# Edits at the interface of a minibinder and an ArsR-family regulator

## The arginine at the center of the site

An arginine in a loop of the target stands out at this site: in the starting model, one binder asparagine and two binder acids all reach for it. The target is an ArsR family transcriptional regulator from Pseudomonadota, and the binder is a 92-residue minibinder. The complexes and the binding effects described here are all calculated by computer, and none has been tested at the bench.

Target sequence: MNGAVIYAKTRKGLEELTHRTAAVPQKVRSILILVDGKTRCSELLQKCSFISECKEHLEWLERNGLIEAVGTTNAPGAIASDAPPIPSQAPVTISPKKALIQLAQELLGAHSGAVVQRLQDSGDEHDALVQTLERCHKLIRLSIDEKKAEQFRQRGSALLAQD

Starting design: SFKKRRNKIIYKMILKYIEYMQKMLKQKNKDPEEVEEYVNKFEEKVLNLLAIVGDKKIYKKLLSFIEAIDEGDKKKALKALKKMKKEVKKRL

Backbone model:
Amino acid sequence: MNGAVIYAKTRKGLEELTHRTAAVPQKVRSILILVDGKTRCSELLQKCSFISECKEHLEWLERNGLIEAVGTTNAPGAIASDAPPIPSQAPVTISPKKALIQLAQELLGAHSGAVVQRLQDSGDEHDALVQTLERCHKLIRLSIDEKKAEQFRQRGSALLAQD
Amino acid sequence: SFKKRRNKIIYKMILKYIEYMQKMLKQKNKDPEEVEEYVNKFEEKVLNLLAIVGDKKIYKKLLSFIEAIDEGDKKKALKALKKMKKEVKKRL
């Protein structure tokens, strides 16, 4: 790791911060937040000294495409352009994901937007939908109320169990 | 000294962010997108301030708060904020 290098967040890094997924450990997320595109790595390491393993976390962030060196010719562009729109090729039948979206709209009405977006962004696999269901349950519980959160969890789990 | 005065200003700013977050979390039927945006802003602002003063103990309280948020546990999140507020006040 070169101490004179200035790191900046990639598009992937910015999306990770915005959507609060569980994919990035909390201390690693803290380092990602502090990467500002203006600070040399040596100064950043000093600034982050109150966080354990800051150097290792920076290396992890770079390996996973969440930060990049300023002026790197291929890595920033490749990462930004490597977010392909994966068109769904699934049959037109009512999928578990679409059923979950309809449920969220029924229970949450005008407040369903963030939950619907997370469901749309989820993979179609059962495990991905279960993970997304659990995150959405926690978000509803935090922001709206526990009763609607539990209804979403129970009915959503039943929809996913039908397969 | 300048450092001591700067640090008190920083801790007063952190305290203000904590109080706003407490008010937001105590409200019901908030838009989930608005809640998430507010939590992200709180995390970013407080963390940048903590990086100026290098306060490990308050940082650990911030991590506890974020863990509670990620678990969807409002009561635990409010408890973490209360503990964080107490630590900040000791430095004022």

That arginine is the target's Arg20. The binder's Asn40 hydrogen-bonds to it, and the binder's Glu43 and Asp70 form salt bridges with it. To one side, binder helices 2 and 3 cover the target's Phe50, Ser30 and Ile33. To the other, the loop before binder helix 2 pairs backbone to backbone with the target's Ser143 and Ile144. The starting design is the first running best.

## The Phe50 side

The first mutant changes aspartate 55 to glutamine, in a binder loop where the old side chain only grazes the target's Phe50. In the prediction it holds level with the running best, which stays in place. Gln55 makes the same faint contact. The charge is probably of little use here because no target residue engages it closely.

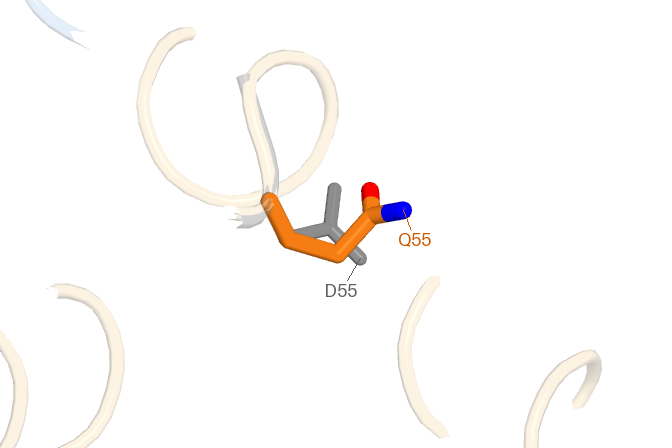
Close-up of aspartate 55 to glutamine, old side chain gray and new one orange; target residues are blue in these views, but none lies close enough to be drawn. Dashes in these pictures mark polar contacts in a single prediction; the discussion ignores those that don't recur across predictions.

The next mutant changes glycine 54 to glutamate, in the same loop and again at the margin of the target's Phe50. The modelled interface neither improves nor deteriorates, and the edit is not carried forward. Glu54 lightly meets the target's Gln46, Ser49 and Phe50, while the binder's Ala51 loses its contact with the target's Leu34. The new touches are probably too loose to matter.

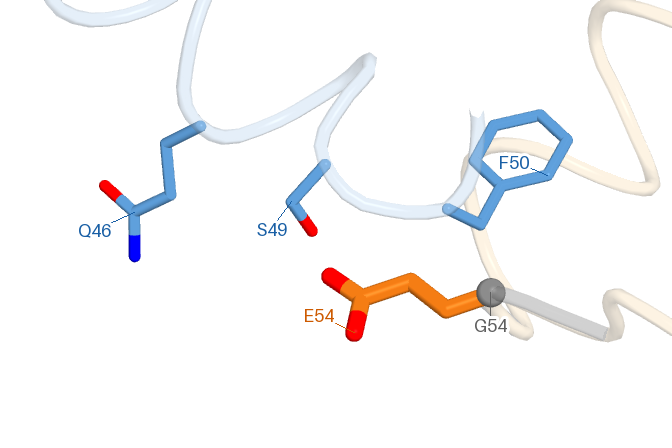
Close-up of glycine 54 to glutamate, with the target's Gln46, Ser49 and Phe50.

On binder helix 3, isoleucine 66 to glutamate replaces a greasy side chain that rests against the target's Gln26. This mutant also comes out even, so the running best is unchanged. Glu66 has only slight contact with the target's Gln26 and Ser30. Around it, the binder's Ile69 gains contact with Arg20, Asn40 loses its hydrogen bond to Arg20, and Ala51 leaves Leu34. A polar neighbor such as Gln26 probably gives isoleucine little advantage over glutamate.

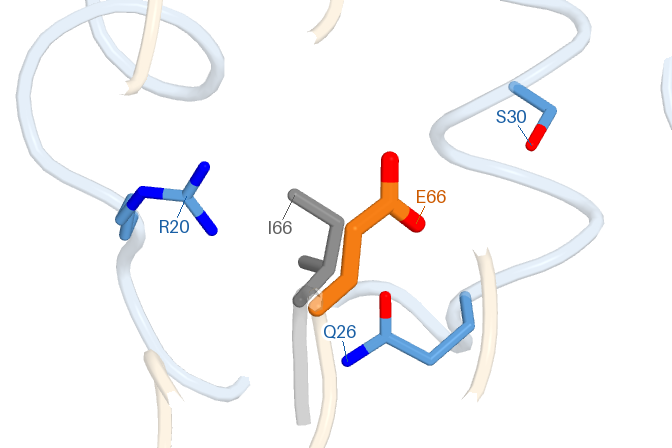
Close-up of isoleucine 66 to glutamate, with the target's Arg20, Gln26 and Ser30.

Two edits come together next. Leucine 47 to proline alters the middle of binder helix 2, where the leucine lies against the target's Ser30, Ile33, Leu34 and Phe50. Glutamate 71 to isoleucine alters the end of helix 3, where the acid loosely approaches the target's Lys138 and Arg141. The mutant falls far behind in the prediction and is dropped. The model no longer places the binder with any certainty, so there are no new contacts to read. Proline disrupts helices, which is a likely cause, but the lost acid at 71 may contribute.

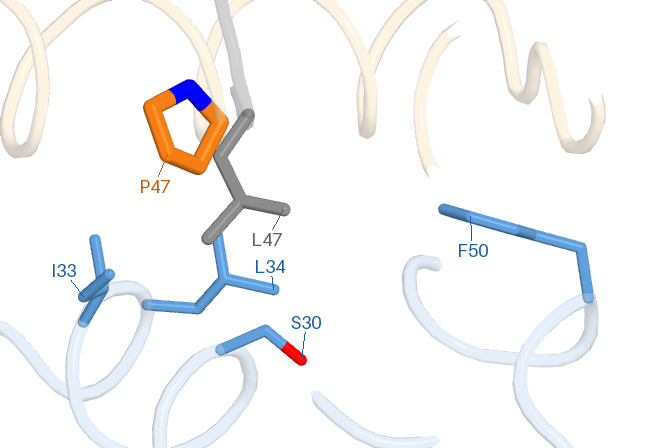
Close-up of leucine 47 to proline, with the target's Ser30, Ile33, Leu34 and Phe50.

Another pair joins leucine 25 to phenylalanine, on binder helix 1 against the target's Leu142, with alanine 51 to lysine, on helix 2 against the target's Leu34, Lys47 and Phe50. The modelled interface holds steady, and the running best remains the starting design. Phe25 keeps Leu142, as might be expected when one hydrophobic side chain replaces another. Lys51 keeps Leu34 and Lys47 but not Phe50, and the binder's Leu47 loses both Leu34 and Phe50. The contacts do not explain why those losses cost nothing.

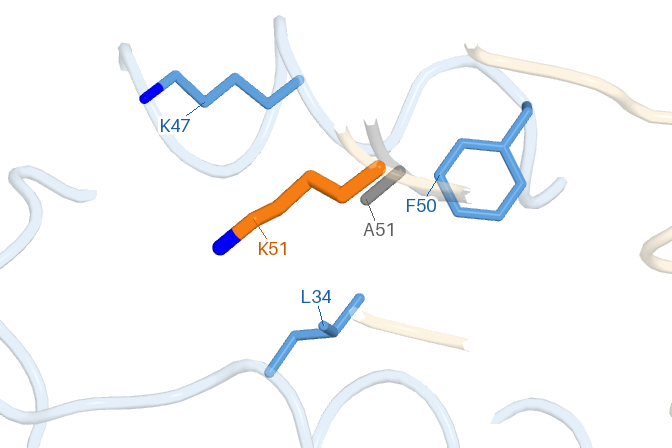
Close-up of alanine 51 to lysine, with the target's Leu34, Lys47 and Phe50.

## Helix 4 and the Leu139 to Ile144 stretch

Lysine 74 to arginine is a single edit on binder helix 4, where the lysine lies along the target's Leu142. The mutant comes out ahead in the prediction and becomes the running best. Arg74 keeps the contact with Leu142, and its side chain adds a hydrogen bond to that residue's backbone. Arginine keeps the positive charge and has more hydrogen-bonding capacity than lysine, which probably accounts for the gain.

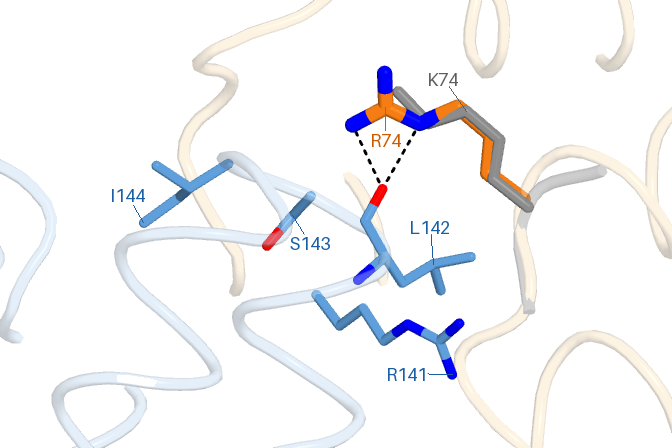
Close-up of lysine 74 to arginine, with the target's Arg141, Leu142, Ser143 and Ile144.

With Arg74 in place, the next mutant combines proline 32 to leucine and alanine 51 to glutamine. Pro32, at the start of binder helix 2, sits against the target's His111, Leu139, Ser143 and Ile144; Ala51 touches Leu34, Lys47 and Phe50. The modelled interface deteriorates, and both edits are left behind. Leu32 gives up His111 but reaches Ala114 and Ile140, and Gln51 gives up Lys47. Elsewhere, the binder's Glu36 forms a salt bridge with Arg135, and the backbones of Asp70 and Gly72 hydrogen-bond to Lys138 and Arg141. Against these gains, Asn29 loses its backbone pairing with Ile144, and Val35 leaves Leu142. Those losses may outweigh the gains, but the two edits cannot be separated.

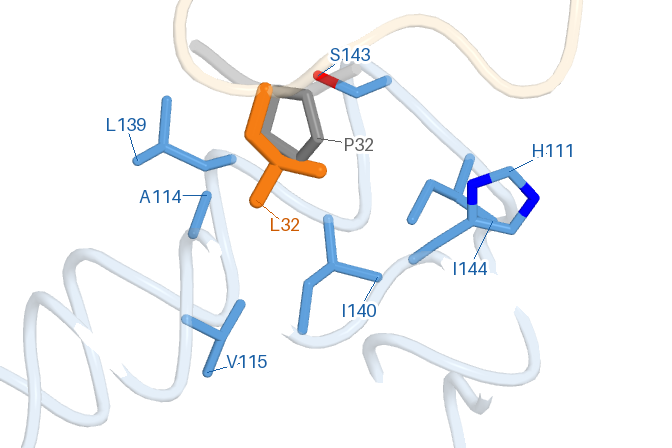
Close-up of proline 32 to leucine, with the target's His111, Ala114, Val115, Leu139, Ile140, Ser143 and Ile144.

The following mutant pairs glutamate 36 to leucine with isoleucine 66 to alanine. Glu36, on binder helix 2, holds a salt bridge with the target's Arg118; Ile66, on helix 3, rests against Gln26. The modelled interface improves by a large margin, and this mutant is the new running best, carrying Leu36, Ala66 and Arg74. Leu36 now meets the target's Leu139, and Ala66 only skims Arg20 and Gln26. The backbones of the binder's Glu71 and Gly72 gain hydrogen bonds to Arg141, while Glu43 loses its packing against Arg29 and Ile33. Pairing leucine with leucine is a plausible source of the gain, since glutamate at 66 made no difference earlier, but alanine at 66 is never tried alone.

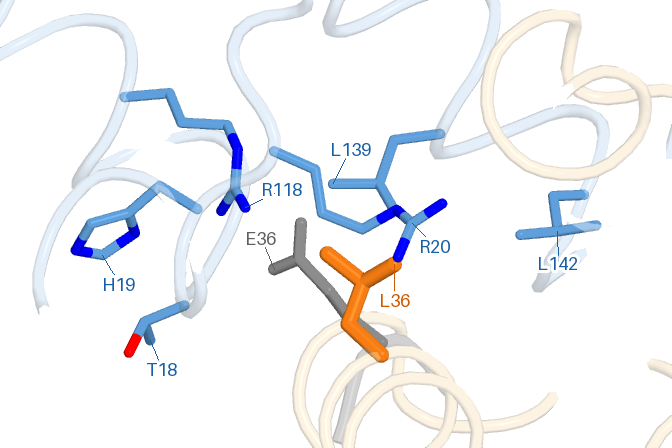
Close-up of glutamate 36 to leucine, with the target's Thr18, His19, Arg20, Arg118, Leu139 and Leu142.

## Helix 3 and the first loop

Glutamate 33 to glutamine and tyrosine 59 to histidine are tried together. Glu33, on binder helix 2, only skims the target's Ala114. Tyr59, on helix 3, hydrogen-bonds to Ser30 and lies against Ser30, Phe50 and Ile51. The prediction puts this mutant level with the running best, which stays. Gln33 keeps its faint contact, and His59 keeps the hydrogen bond along with Phe50 and Ile51, though the binder's Leu47 loses Phe50. Histidine is also aromatic and polar, so it can probably stand in for tyrosine here.

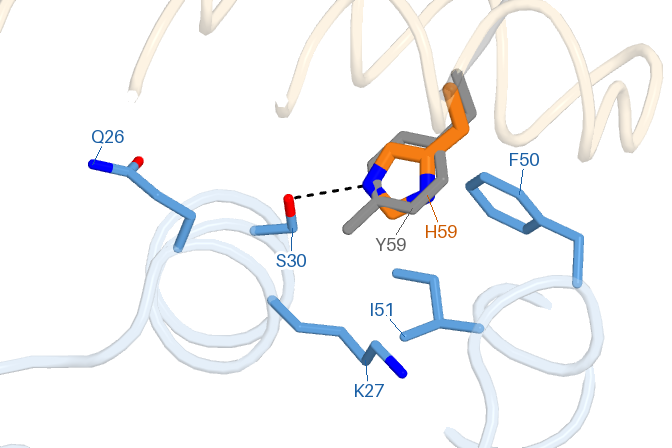
Close-up of tyrosine 59 to histidine, with the target's Gln26, Lys27, Ser30, Phe50 and Ile51.

Asparagine 29 to proline changes the binder loop that runs beside the target's Ser143. The asparagine works through its backbone, which hydrogen-bonds to His111 and pairs with the backbones of Ser143 and Ile144. The mutant comes out behind in the prediction and is not kept. Pro29 has only loose contact with Ser143 and Ile144, and the hydrogen bonds are gone. Proline has less capacity for backbone hydrogen bonding than other residues, which likely explains the loss.

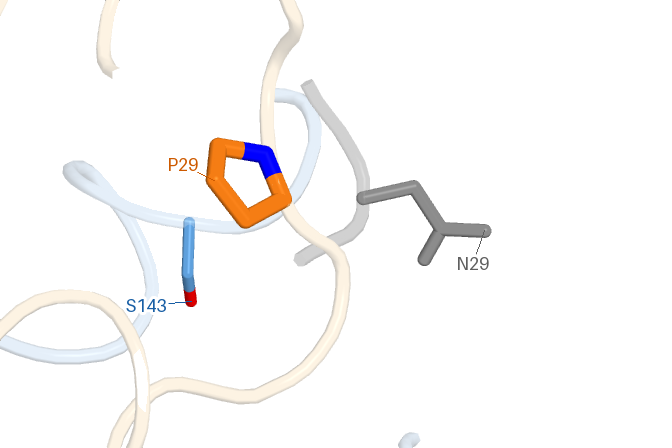
Close-up of asparagine 29 to proline, the old binder laid onto the new pose, with the target's Ser143.

Glutamate 71 to aspartate shortens an acid at the end of binder helix 3, where the residue's backbone hydrogen-bonds to the target's Arg141. The modelled interface is essentially unchanged, and the running best stands. Asp71 makes the same backbone hydrogen bond. The edit also keeps the negative charge, so a level result is unsurprising.

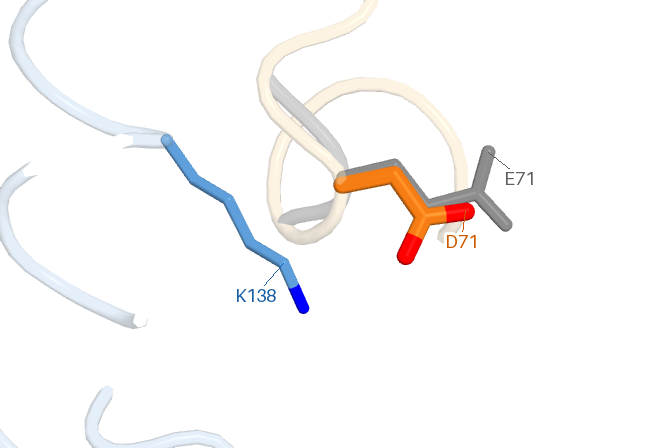
Close-up of glutamate 71 to aspartate, with the target's Lys138.

Leucine 36 to isoleucine, on binder helix 2 against the target's Leu139, is joined by isoleucine 69 to phenylalanine, on helix 3 against Leu142. This mutant falls behind the running best and is set aside. Ile36 touches Arg20 as well as Leu139, and Phe69 touches Arg20 as well as Leu142, but the binder's Val35 loses Leu142. The bulkier phenylalanine may disturb the fit around Leu142, though the contacts do not settle which edit is to blame.

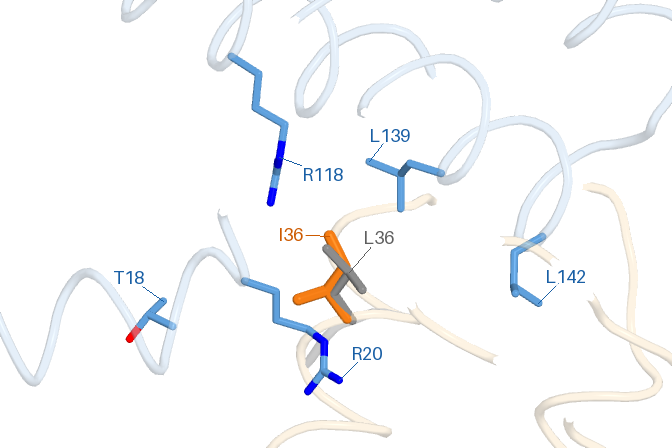
Close-up of leucine 36 to isoleucine, with the target's Thr18, Arg20, Arg118, Leu139 and Leu142.

Methionine 24 to phenylalanine and lysine 30 to arginine form the next pair. Met24, on binder helix 1, has no lasting contact with the target; Lys30, in the loop, pairs with Ser143 through its backbone. In the prediction the mutant matches the running best without replacing it. Phe24 still finds no steady partner, and Arg30 keeps the backbone pairing. A change of side chain that preserves the positive charge probably matters little where the backbone does the work.

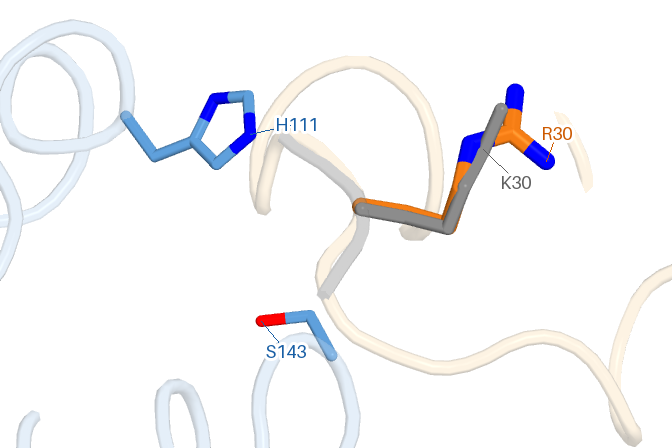
Close-up of lysine 30 to arginine, with the target's His111 and Ser143.

## Around His111, Ser30 and Gln26

Proline 32 to threonine and tyrosine 59 to valine come as a pair. Pro32 lies against the target's His111, Leu139, Ser143 and Ile144, and Tyr59 hydrogen-bonds to Ser30 while covering Ser30, Phe50 and Ile51. The modelled interface deteriorates badly, and neither edit is carried forward. Thr32 gains Ala114 and a hydrogen bond to Ser143 but loses His111 and Ile144. Val59 keeps only Phe50. The binder's Val35 and Leu50 also lose Leu142 and Phe50, respectively. Valine has neither an aromatic ring nor a polar group to offer Ser30, a likely part of the cost, but the share due to Thr32 is unknown.

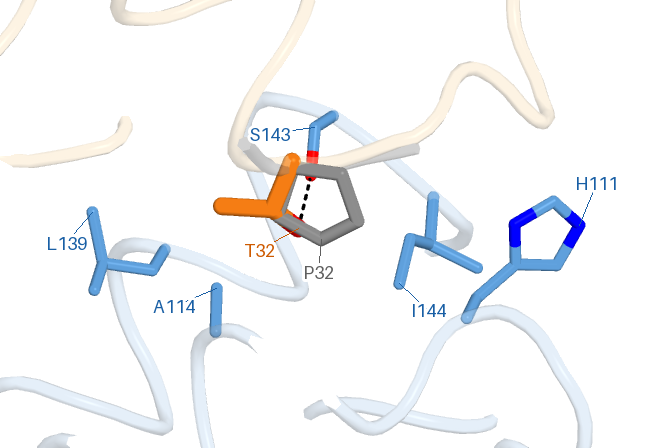
Close-up of proline 32 to threonine, with the target's His111, Ala114, Leu139, Ser143 and Ile144.

Leucine 63 to isoleucine is a small edit on binder helix 3, where the leucine lies over the target's Gln26 and Lys27. The mutant is on a par with the running best, which remains. Ile63 keeps Gln26 and gives up Lys27. The two side chains are alike in size and greasiness, so the similar outcome fits.

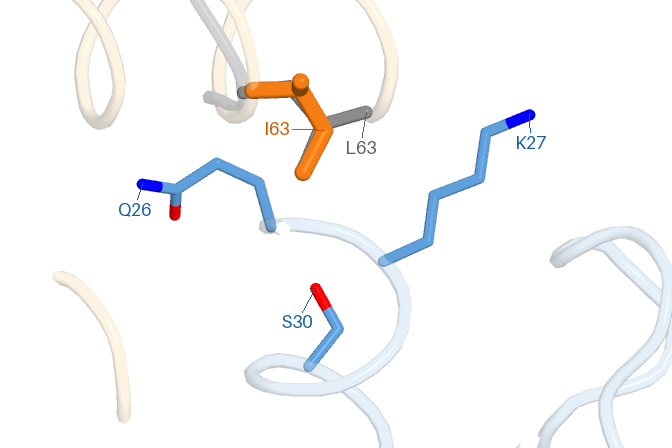
Close-up of leucine 63 to isoleucine, with the target's Gln26, Lys27 and Ser30.

Aspartate 31 to threonine alters the binder loop just before helix 2, where the acid lightly brushes the target's His111. The prediction places this mutant behind the running best, so Asp31 stays. Thr31 sits more firmly against His111, yet the neighboring Asn29 loses its backbone pairing with both Ser143 and Ile144. That loss probably outweighs the added side-chain contact.

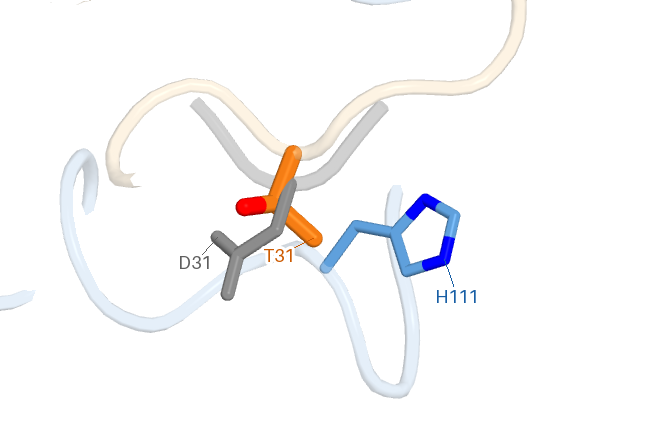
Close-up of aspartate 31 to threonine, with the target's His111.

The overall best is therefore the mutant carrying leucine 36, alanine 66 and arginine 74, which is predicted to be far ahead of the starting design.

Final design: SFKKRRNKIIYKMILKYIEYMQKMLKQKNKDPEEVLEYVNKFEEKVLNLLAIVGDKKIYKKLLSFAEAIDEGDRKKALKALKKMKKEVKKRL

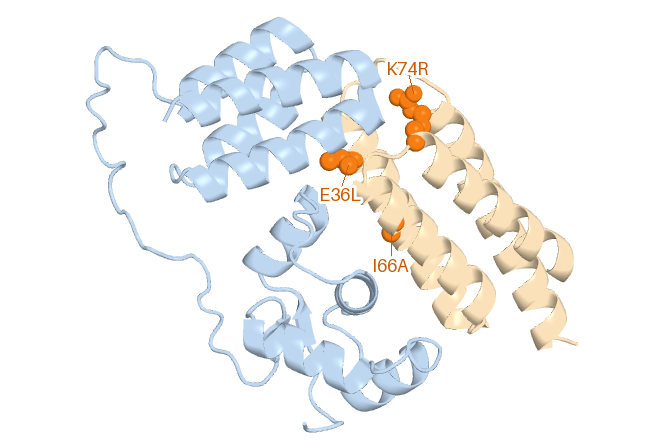
The whole final complex, target pale blue and binder pale orange, with the side chains that differ from the start shown as orange spheres.

## What this target wants from a binder

The predictions favor a loop at binder positions 29 to 31 that keeps its backbone paired with the target's Ser143 and Ile144. Proline at 29 and threonine at 31 both lose that pairing and fall behind. Position 30 seems to accept either lysine or arginine.

At 74, arginine is favored over lysine, the clearest single gain, with a side-chain hydrogen bond to the backbone of Leu142. At 36, leucine facing Leu139 looks better than a glutamate paired with Arg118, although that evidence comes with a second edit at 66. Isoleucine at 36 is doubtful, having been tried only alongside phenylalanine at 69. Proline is the safer choice at 32, since leucine and threonine there each belong to a losing pair.

Toward Phe50 and Ser30, the models favor hydrophobic cover from Leu47 and Leu50, and an aromatic residue that can hydrogen-bond at 59: histidine holds level there, while valine appears in a pair that fares much worse. Proline within helix 2 is best avoided. At 71 an acid is the cautious choice, as aspartate matches glutamate and isoleucine was tried only beside the proline at 47.

Asn40, Glu43 and Asp70 meet Arg20 with polar or acidic groups in the final model. That suits a positively charged residue, but none of the three was edited, so their value is inferred from contacts alone. Positions 54, 55, 63 and 66 appear tolerant and are less promising places to seek gains.